Side-chain requirements for a minibinder against a Bacteroidaceae endonuclease

The site on this Bacteroidaceae endonuclease posed a problem of mixed chemistry. Its strands and loops presented aromatic and aliphatic side chains among basic residues and backbone polar groups, so a binder had to cover nonpolar surface while accommodating charges and hydrogen-bonding partners. All structures and effects described here were computed rather than measured, and real binding may differ.

Target sequence: MSSEIWKPIKGYEGLYEVSSLGRIKSMPKKFIRNGAVTHFEEKILTPSDSHGYRSVVLTKNGIHKTHSVHRLVALAFIQNPNNYTQINHKDENKSNNRVENLEWCTHSYNMNYGTLQERKGKANGVPVYQYTKSGDFVKKYPSLKSAAVSNGFQSSPIQNCCCGRSKTSYGFIWKY

Starting binder sequence: EEIFGHNPESRKKFARILLEKYKPKTDDELIKAMAKVLRKNFGLKNVDEHNLQLIVYESFPFVKKAYEEVKAQ

Backbone model:
Amino acid sequence: MSSEIWKPIKGYEGLYEVSSLGRIKSMPKKFIRNGAVTHFEEKILTPSDSHGYRSVVLTKNGIHKTHSVHRLVALAFIQNPNNYTQINHKDENKSNNRVENLEWCTHSYNMNYGTLQERKGKANGVPVYQYTKSGDFVKKYPSLKSAAVSNGFQSSPIQNCCCGRSKTSYGFIWKY
Amino acid sequence: EEIFGHNPESRKKFARILLEKYKPKTDDELIKAMAKVLRKNFGLKNVDEHNLQLIVYESFPFVKKAYEEVKAQ
């Protein structure tokens, strides 16, 4: 069971908080004008959409600024020792601002993320087994790419062997 | 979109719209007119009513000062 954790938003302490589930709340505040008091209760804010991202307007001292919800969550909950400038949504859903779905990243990483996930899926493919020409087991590799890189070989000749197009490659027998 | 708010030039623009289109005579009329102008002219049409009213009340002393200055011109 996980519970929602709330933290003050930096620069808005006492005014707004952000949660680990990607919610923003305004804290109680009162305004006094000509002896009249207007009281605002604590309230969960409804974010707006801005180019697919969730945003809120935060107000301090008559100054209004639009903030991205995912950035508020990441700044509050996720350490950034490498001083990355962008935040990636791991499930590629810009509306899911739960802390576990966010990570600090570079612009290049963020732009290539979908392609990177496809390449990681292929790299984590079928294991490859290496044998001597006499059939003795040598080593198991987690993927074709791993077998090639570990030995300084090219993937295609190993793949040809695994698929049965060649009997041996680089002096070894390779099997899926 | 790190900055979305009312700098001094924005406050004067806000005040001129209030004078030209609504001519509020009381503070309550000004508060109501501010909410309308924020939604229509300042890109806040989709902000929830609670947050919009918070913005209005936070902005009121600054906007009122600008409004009185524009009226005096």
């Amino acid at each position: 069971m996980s519970s929602e954790i709330w933290k003050p938003i930096k620069g808005y302490e006492g005014l707004y908080e952000v949660s680990s589930l990607g919610r923003i709340k305004s804290m109680p505040k009162k305004f006094i004008r000509n002896g009249a008091v207007t009281h605002f209760e604590e309230k969960i804010l409804t974010p707006s959409d801005s180019h697919g991202y969730r945003s809120v307007v935060l107000t301090k001292n008559g100054i209004h600024k639009t903030h991205s919800v995912h950035r508020l969550v990441a700044l509050a909950f996720i350490q950034n020792p490498n001083n990355y400038t962008q935040i990636n949504h791991k499930d590629e859903n810009k509306s899911n601002n739960r802390v576990e779905n966010l990570e600090w990243c570079t612009h290049s990483y963020n732009m290539n993320y979908g392609t990177l996930q496809e390449r990681k899926g292929k790299a984590n493919g079928v294991p490859v087994y290496q044998y001597t020409k006499s059939g003795d087991f040598v080593k198991k590799y987690p993927s074709l790419k791993s077998a090639a890189v570990s030995n300084g070989f090219q993937s295609s000749p190993i793949q040809n062997c695994c698929c049965g197009r060649s009997k041996t490659s680089y002096g070894f027998i390779w099997k899926y | 979109e790190e900055i979305f708010g009312h700098n001094p030039e924005s406050r004067k623009k806000f005040a001129r719209i209030l004078l030209e289109k609504y001519k509020p005579k009381t503070d309550d009329e000004l508060i109501k007119a501010m909410a309308k102008v924020l939604r229509k002219n300042f890109g806040l049409k989709n902000v929830d009513e609670h947050n919009l009213q918070l913005i209005v009340y936070e902005s009121f002393p600054f906007v009122k000062k600008a409004y009185e200055e524009v009226k005096a011109q």

The 73-residue binder met the target mainly through its third helix. Each variant carried one mutation and was compared with the template, meaning the best design up to that point.

1. D28K reversed the charge of a helix 2 aspartate that formed a salt bridge with target Arg33. The complex was predicted to form about as readily, and the template was kept. Lys28 made no steady contact with the target. The bridge appeared dispensable, perhaps because binder Asp27 also paired with Arg33.

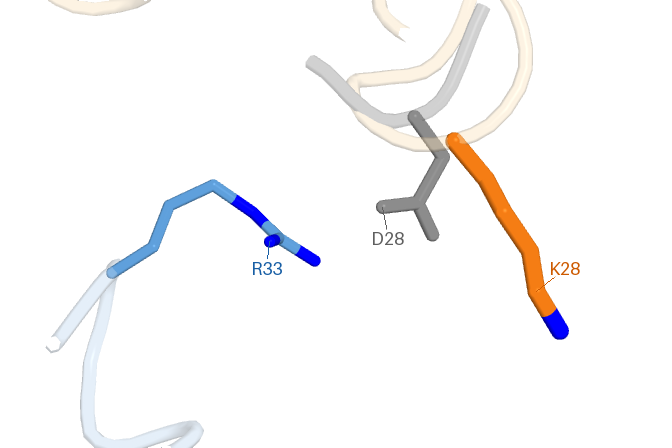
D28K beside target Arg33, with the old side chain in gray, the new one in orange and the target in blue. Throughout, dashed lines are the polar contacts of just the one model drawn; the text counts only contacts that most of the models share.

2. L54H replaced a helix 3 leucine that lay against target Tyr16, Phe31 and Phe40. The binder was predicted to bind far worse, and the mutation was dropped. The variant could not be placed on the target with confidence. A polar imidazole was probably a poor substitute for a hydrocarbon side chain within this aromatic cluster.

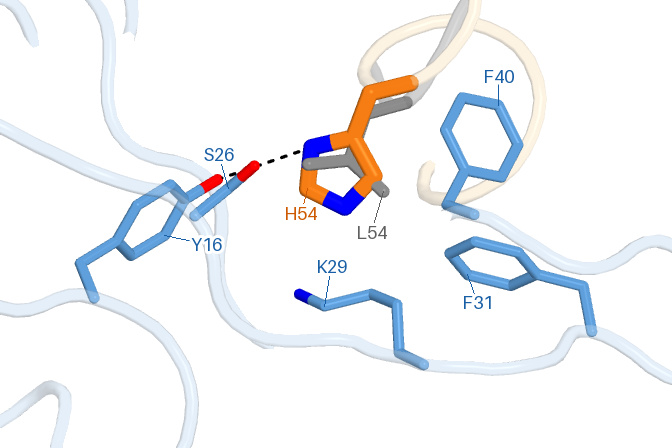
L54H with target Tyr16, Ser26, Lys29, Phe31 and Phe40.

3. H50F altered a helix 3 histidine that hydrogen-bonded to target Ser26 and rested on Phe40 and Lys43. The computed verdict for binding was improvement, and the variant became the template. Phe50 kept the contacts with target Phe40 and Lys43 and added Leu45, while binder Asp27 settled against target Arg33. The Ser26 bond disappeared, as did hydrogen bonds from binder Asp48 and Ser59 to the target's Thr46 backbone and His64, respectively. Broader nonpolar packing apparently outweighed these losses.

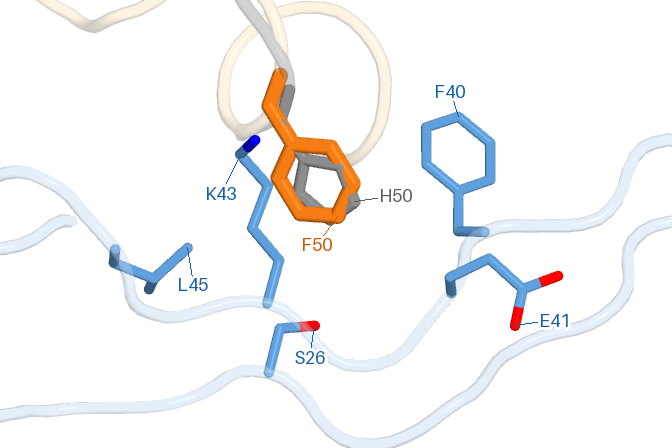
H50F with target Ser26, Phe40, Lys43 and Leu45.

4. F50M exchanged that phenylalanine, seated on target Phe40, Lys43 and Leu45, for a flexible thioether. The variant showed greatly reduced predicted binding, so Phe50 stayed. Met50 reached only target Lys43. Since histidine and phenylalanine had both engaged target Phe40, the position seemed to need a flat ring, with hydrophobicity alone insufficient.

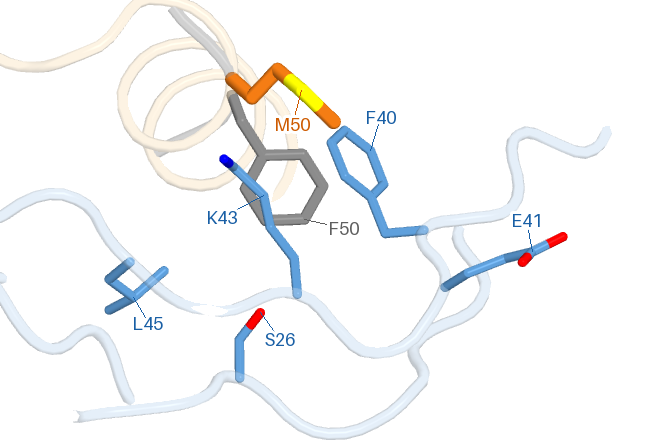
F50M with target Ser26, Phe40, Lys43 and Leu45.

5. V47H changed a loop valine that only grazed target Ser48 and Val57. The complex was expected to form less readily, and valine was retained. His47 hydrogen-bonded to target Ser48 and leaned on Val57, but binder Asn51 switched its hydrogen bond from the backbone of target Val57 to that of Thr46. Disturbing this neighbor may have cost more than the new contacts returned.

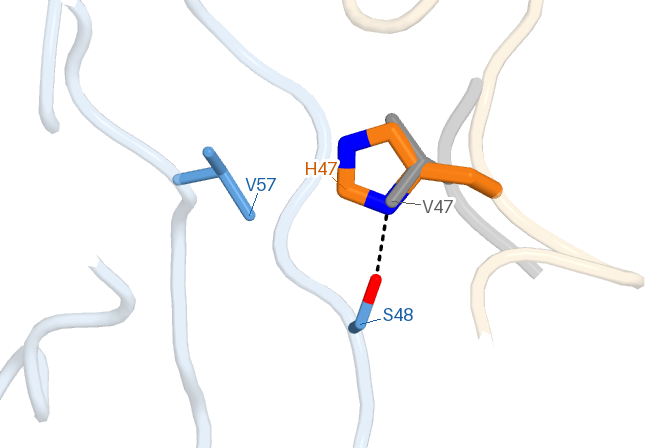
V47H with target Ser48 and Val57.

6. Y57W enlarged a helix 3 aromatic residue that covered target Phe31, Thr38 and Phe40. Modelled binding was worse, and the template stood. Trp57 kept those partners and also reached target Arg33, so the contacts did not explain the decline.

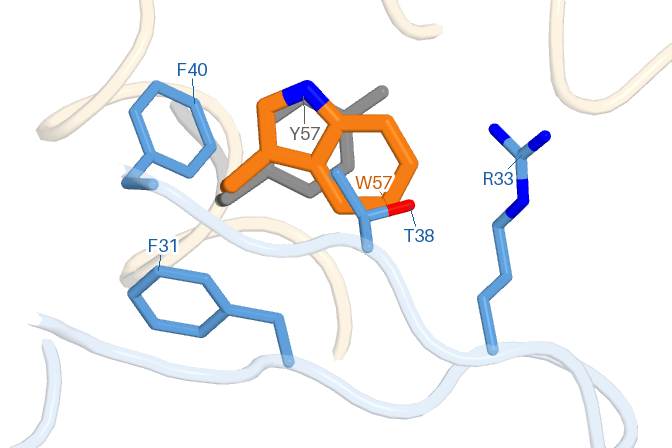
Y57W with target Phe31, Arg33, Thr38 and Phe40.

7. I55G removed a helix 3 side chain that sat against target Val57 and His64. The predicted verdict was severe impairment, and isoleucine was kept. Gly55 merely brushed target Thr59 and His64. Binder Phe50 gained contact with target Ser26, but binder Asp27 and Asn51 lost their contacts with target Arg33 and Leu45, respectively. Glycine probably left a packing gap and may have loosened the helix.

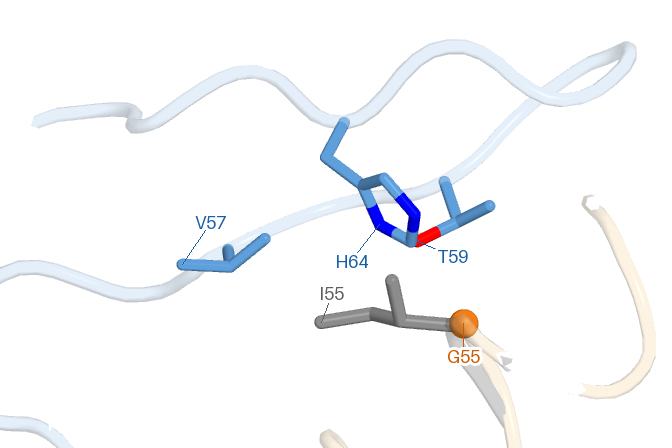
I55G with target Val57, Thr59 and His64.

8. H6F replaced a histidine in the N-terminal loop that touched target Ile63. The variant showed essentially unchanged predicted binding and was not adopted. Phe6 lay on target His64 instead. Binder Glu2 left target Ile63 for a backbone hydrogen bond with Thr66, and binder Ile3 moved from target His64 to Lys65. The loop seemed able to take alternative arrangements of similar value.

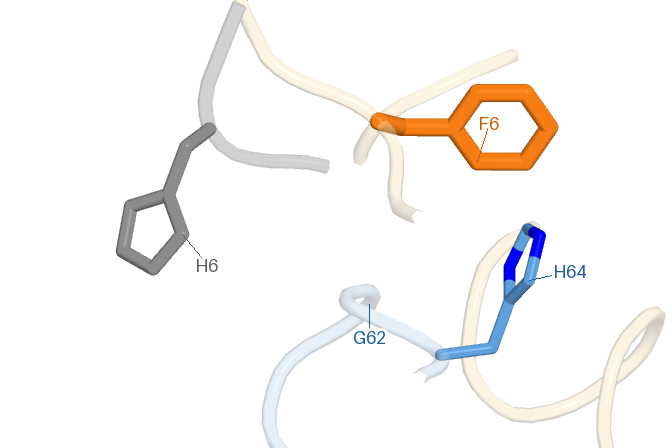
H6F with target Gly62 and His64, the old binder laid onto the new pose.

9. N51R substituted a helix 3 asparagine that contacted target Leu45 and hydrogen-bonded to the Val57 backbone. The complex was predicted to form far less readily, and Asn51 remained. No reliable binding arrangement emerged. Arginine was plausibly too long for a position so near the target's backbone, and its charge may have been unwelcome on this lysine-rich surface.

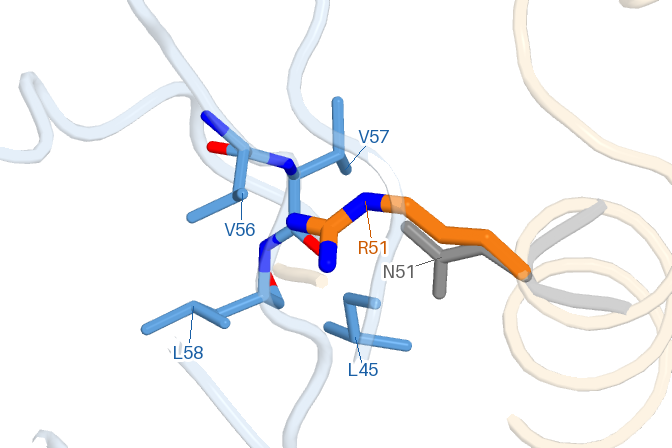
N51R laid onto the earlier design's pose, with target Leu45, Val56, Val57 and Leu58.

10. S59N lengthened a helix 3 serine that, in the template, made only glancing contact with target Gly62 and His64. The binder was expected to bind worse, and the mutation was set aside. Asn59 pressed on target Gly62, and binder Phe50 gained contact with target Ser26. These additions offered no clear reason for the result.

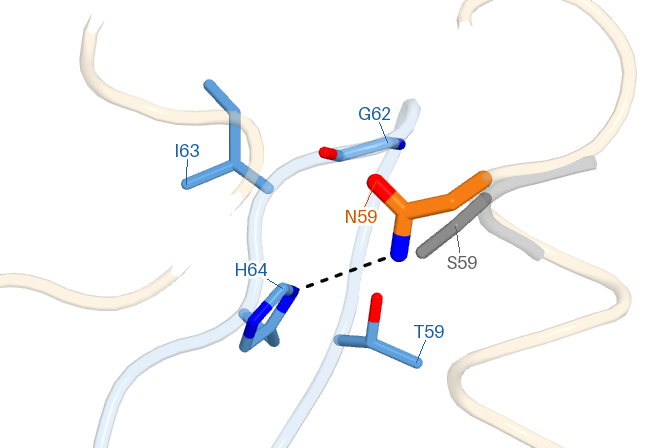
S59N with target Thr59, Gly62, Ile63 and His64.

11. E58D shortened a helix 3 glutamate that rested on target Phe31 and Thr59 in the template. The modelled verdict was improved binding, and the mutation joined H50F in the template. Asp58 kept both contacts, added target Lys60 and Asn61, and hydrogen-bonded to Thr59 and the backbone of Asn61 and Gly62. Binder Ile55 also reached target Thr59. With charge unchanged, the gain likely came from geometry, the shorter side chain holding its carboxylate where the target's loop could donate hydrogen bonds.

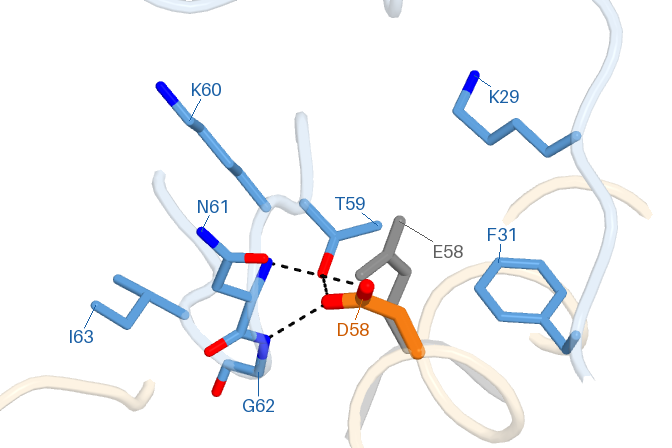
E58D with target Lys29, Phe31, Thr59, Lys60, Asn61 and Gly62.

12. N46Y put an aromatic ring in place of a loop asparagine that scarcely reached target Ser48. The variant showed about the same computed binding and was not carried forward. Tyr46 was just as marginal a partner for Ser48, suggesting that the position lay at the edge of the interface.

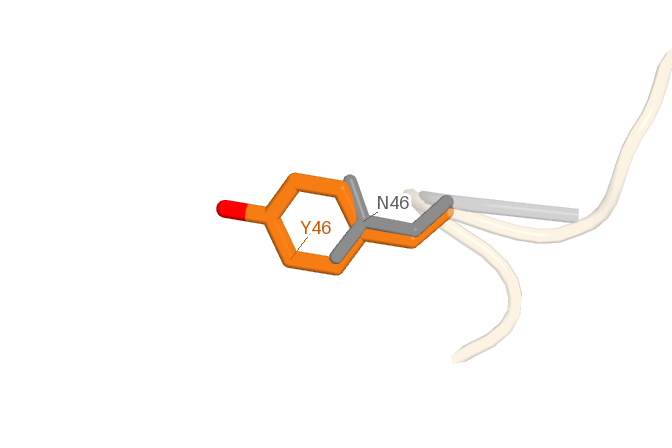
N46Y, with no target residue near enough to be drawn.

13. E1K reversed the charge of the binder's first side chain, at a residue whose backbone hydrogen-bonded to that of target Thr66. The complex was predicted to form about as readily, leaving the template unchanged. Lys1 made the same bond, as was reasonable for an interaction that used no side-chain atoms.

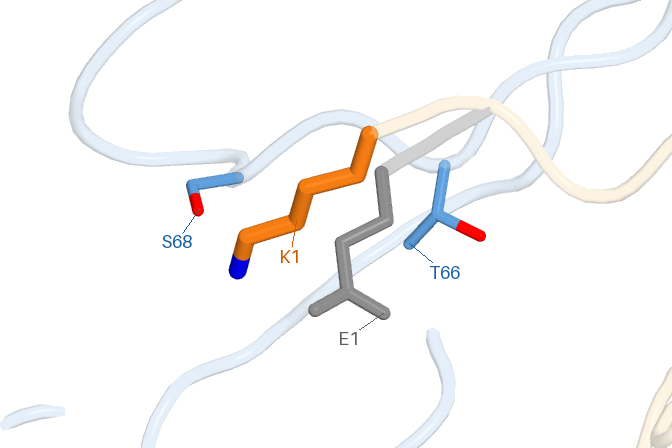
E1K with target Thr66 and Ser68.

14. F4L replaced an N-terminal loop phenylalanine that lay against target His64 and shared a backbone hydrogen bond with it. The binder was predicted to bind about equally well, and the template was retained. Leu4 preserved the packing without the hydrogen bond, implying that neither the ring nor that bond was essential.

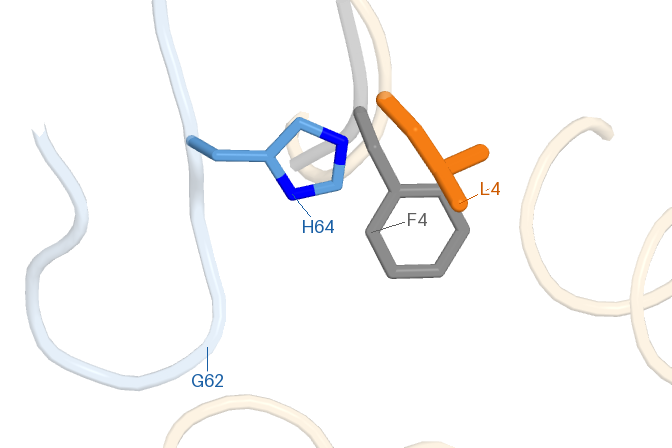
F4L with target Gly62 and His64.

15. F4D exchanged the same phenylalanine, with its packing and backbone bond to target His64, for a small acidic residue. The predicted verdict for binding was improvement, and this variant became the template. Asp4 had no lasting target contact. Instead, binder His6 left target Ile63, paired its backbone with that of His64 and lay against Lys65, while binder Pro8 took up Ile63. The benefit was probably indirect: unlike phenylalanine or leucine, aspartate did not stay on His64, which may have freed the loop to align more favorably.

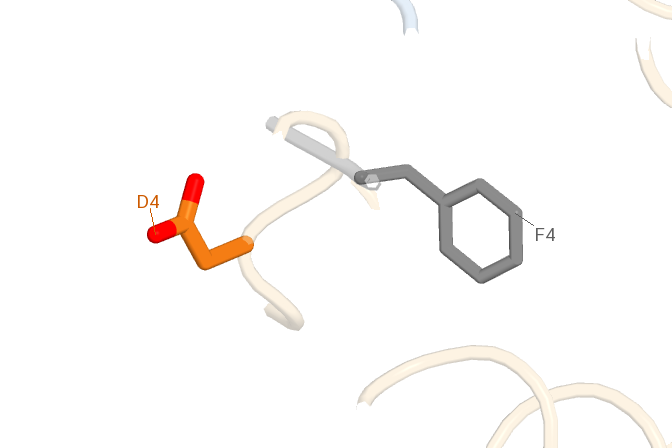
F4D, the old binder laid onto the new pose, with no target residue near enough to be drawn.

16. L44H changed a loop leucine that leaned on target His64. The variant showed reduced predicted binding and was discarded. His44 found no stable partner, binder His6 lost its hold on target His64 and Lys65, and the salt bridge from binder Asp27 to target Arg33 broke. Leucine may have buttressed the neighboring backbone pairing through its nonpolar contact.

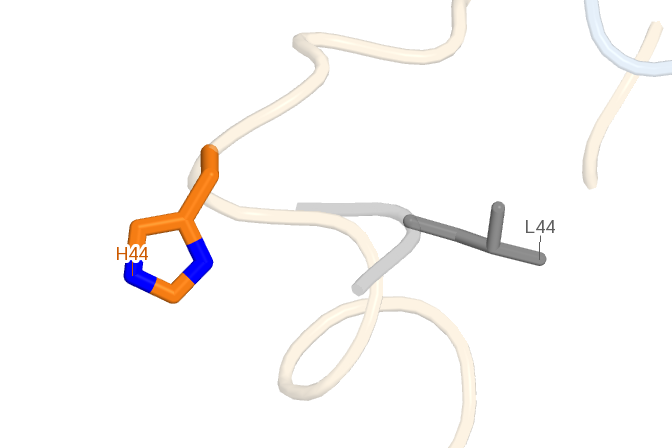
L44H, the old binder laid onto the new pose, with no target residue close enough to appear.

17. F62S removed a helix 3 ring that covered target Asn61 and Gly62. The complex was expected to form about as readily, and Phe62 was kept. Ser62 did not steadily engage the target, and binder Pro8 and Asp58 lost their packing against target Ile63 and Asn61, respectively. These contacts apparently contributed little.

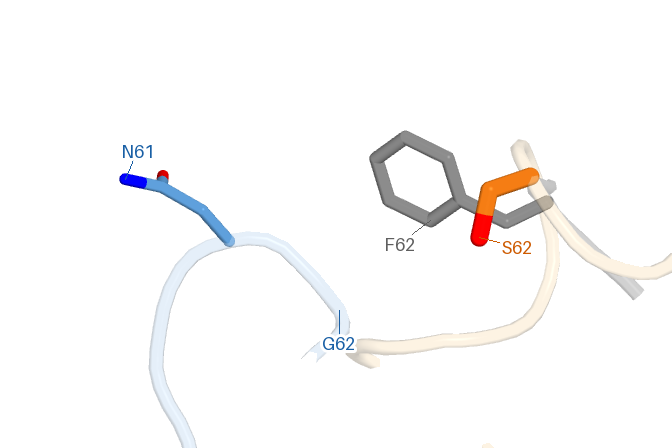
F62S with target Asn61 and Gly62.

18. N51E placed an acid at the helix 3 asparagine that touched target Leu45 and bonded to the Val57 backbone. The binder was modelled to bind about equally well, so the template stood. Glu51 reproduced both interactions. Together with the arginine result, this suggested that the position tolerated a modestly longer side chain that could still accept a backbone hydrogen bond.

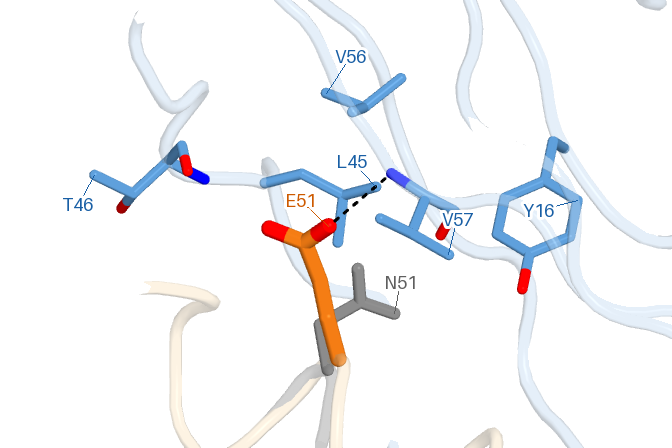
N51E with target Tyr16, Leu45, Thr46, Val56 and Val57.

The best design overall was F4D/H50F/E58D. It was predicted to bind far better than the starting binder, and its interface was modelled with confidence.

Final binder sequence: EEIDGHNPESRKKFARILLEKYKPKTDDELIKAMAKVLRKNFGLKNVDEFNLQLIVYDSFPFVKKAYEEVKAQ

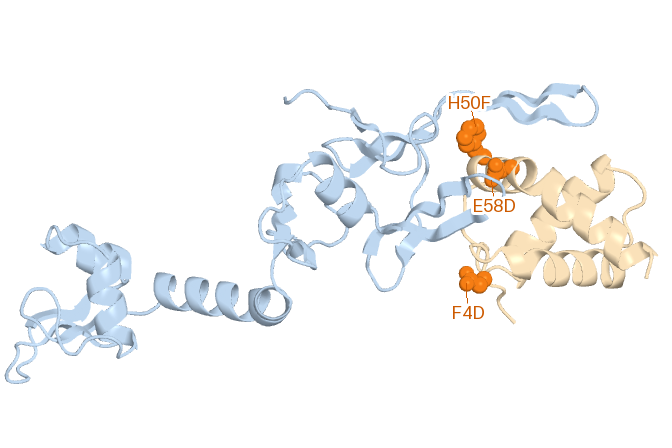
The final complex, with the target in pale blue, the binder in pale orange and the side chains of F4D/H50F/E58D as orange spheres.

Overall, the predictions favored an interface carried by binder helix 3. Its nonpolar face worked best with a phenyl ring at position 50 against target Phe40, Lys43 and Leu45, leucine at 54 against target Phe31 and Phe40, isoleucine at 55 over target Val57 and His64, and tyrosine at 57. Its polar anchors were hydrogen-bond acceptors facing the target's backbone: asparagine or glutamate at 51 for target Val57, and the short aspartate at 58 for the target segment from Thr59 to Gly62. Outside the helix, the predictions favored leucine at binder position 44 and aspartate at 4, both apparently helping binder His6 pair with target His64. Binder positions 1, 6, 28, 46 and 62 tolerated the substitutions tried. The changes to avoid most were methionine at 50, arginine at 51, histidine at 54 and glycine at 55. Histidine at 44 was also disfavored, as were the larger side chains tried at 47, 57 and 59, which added contacts yet lowered predicted binding.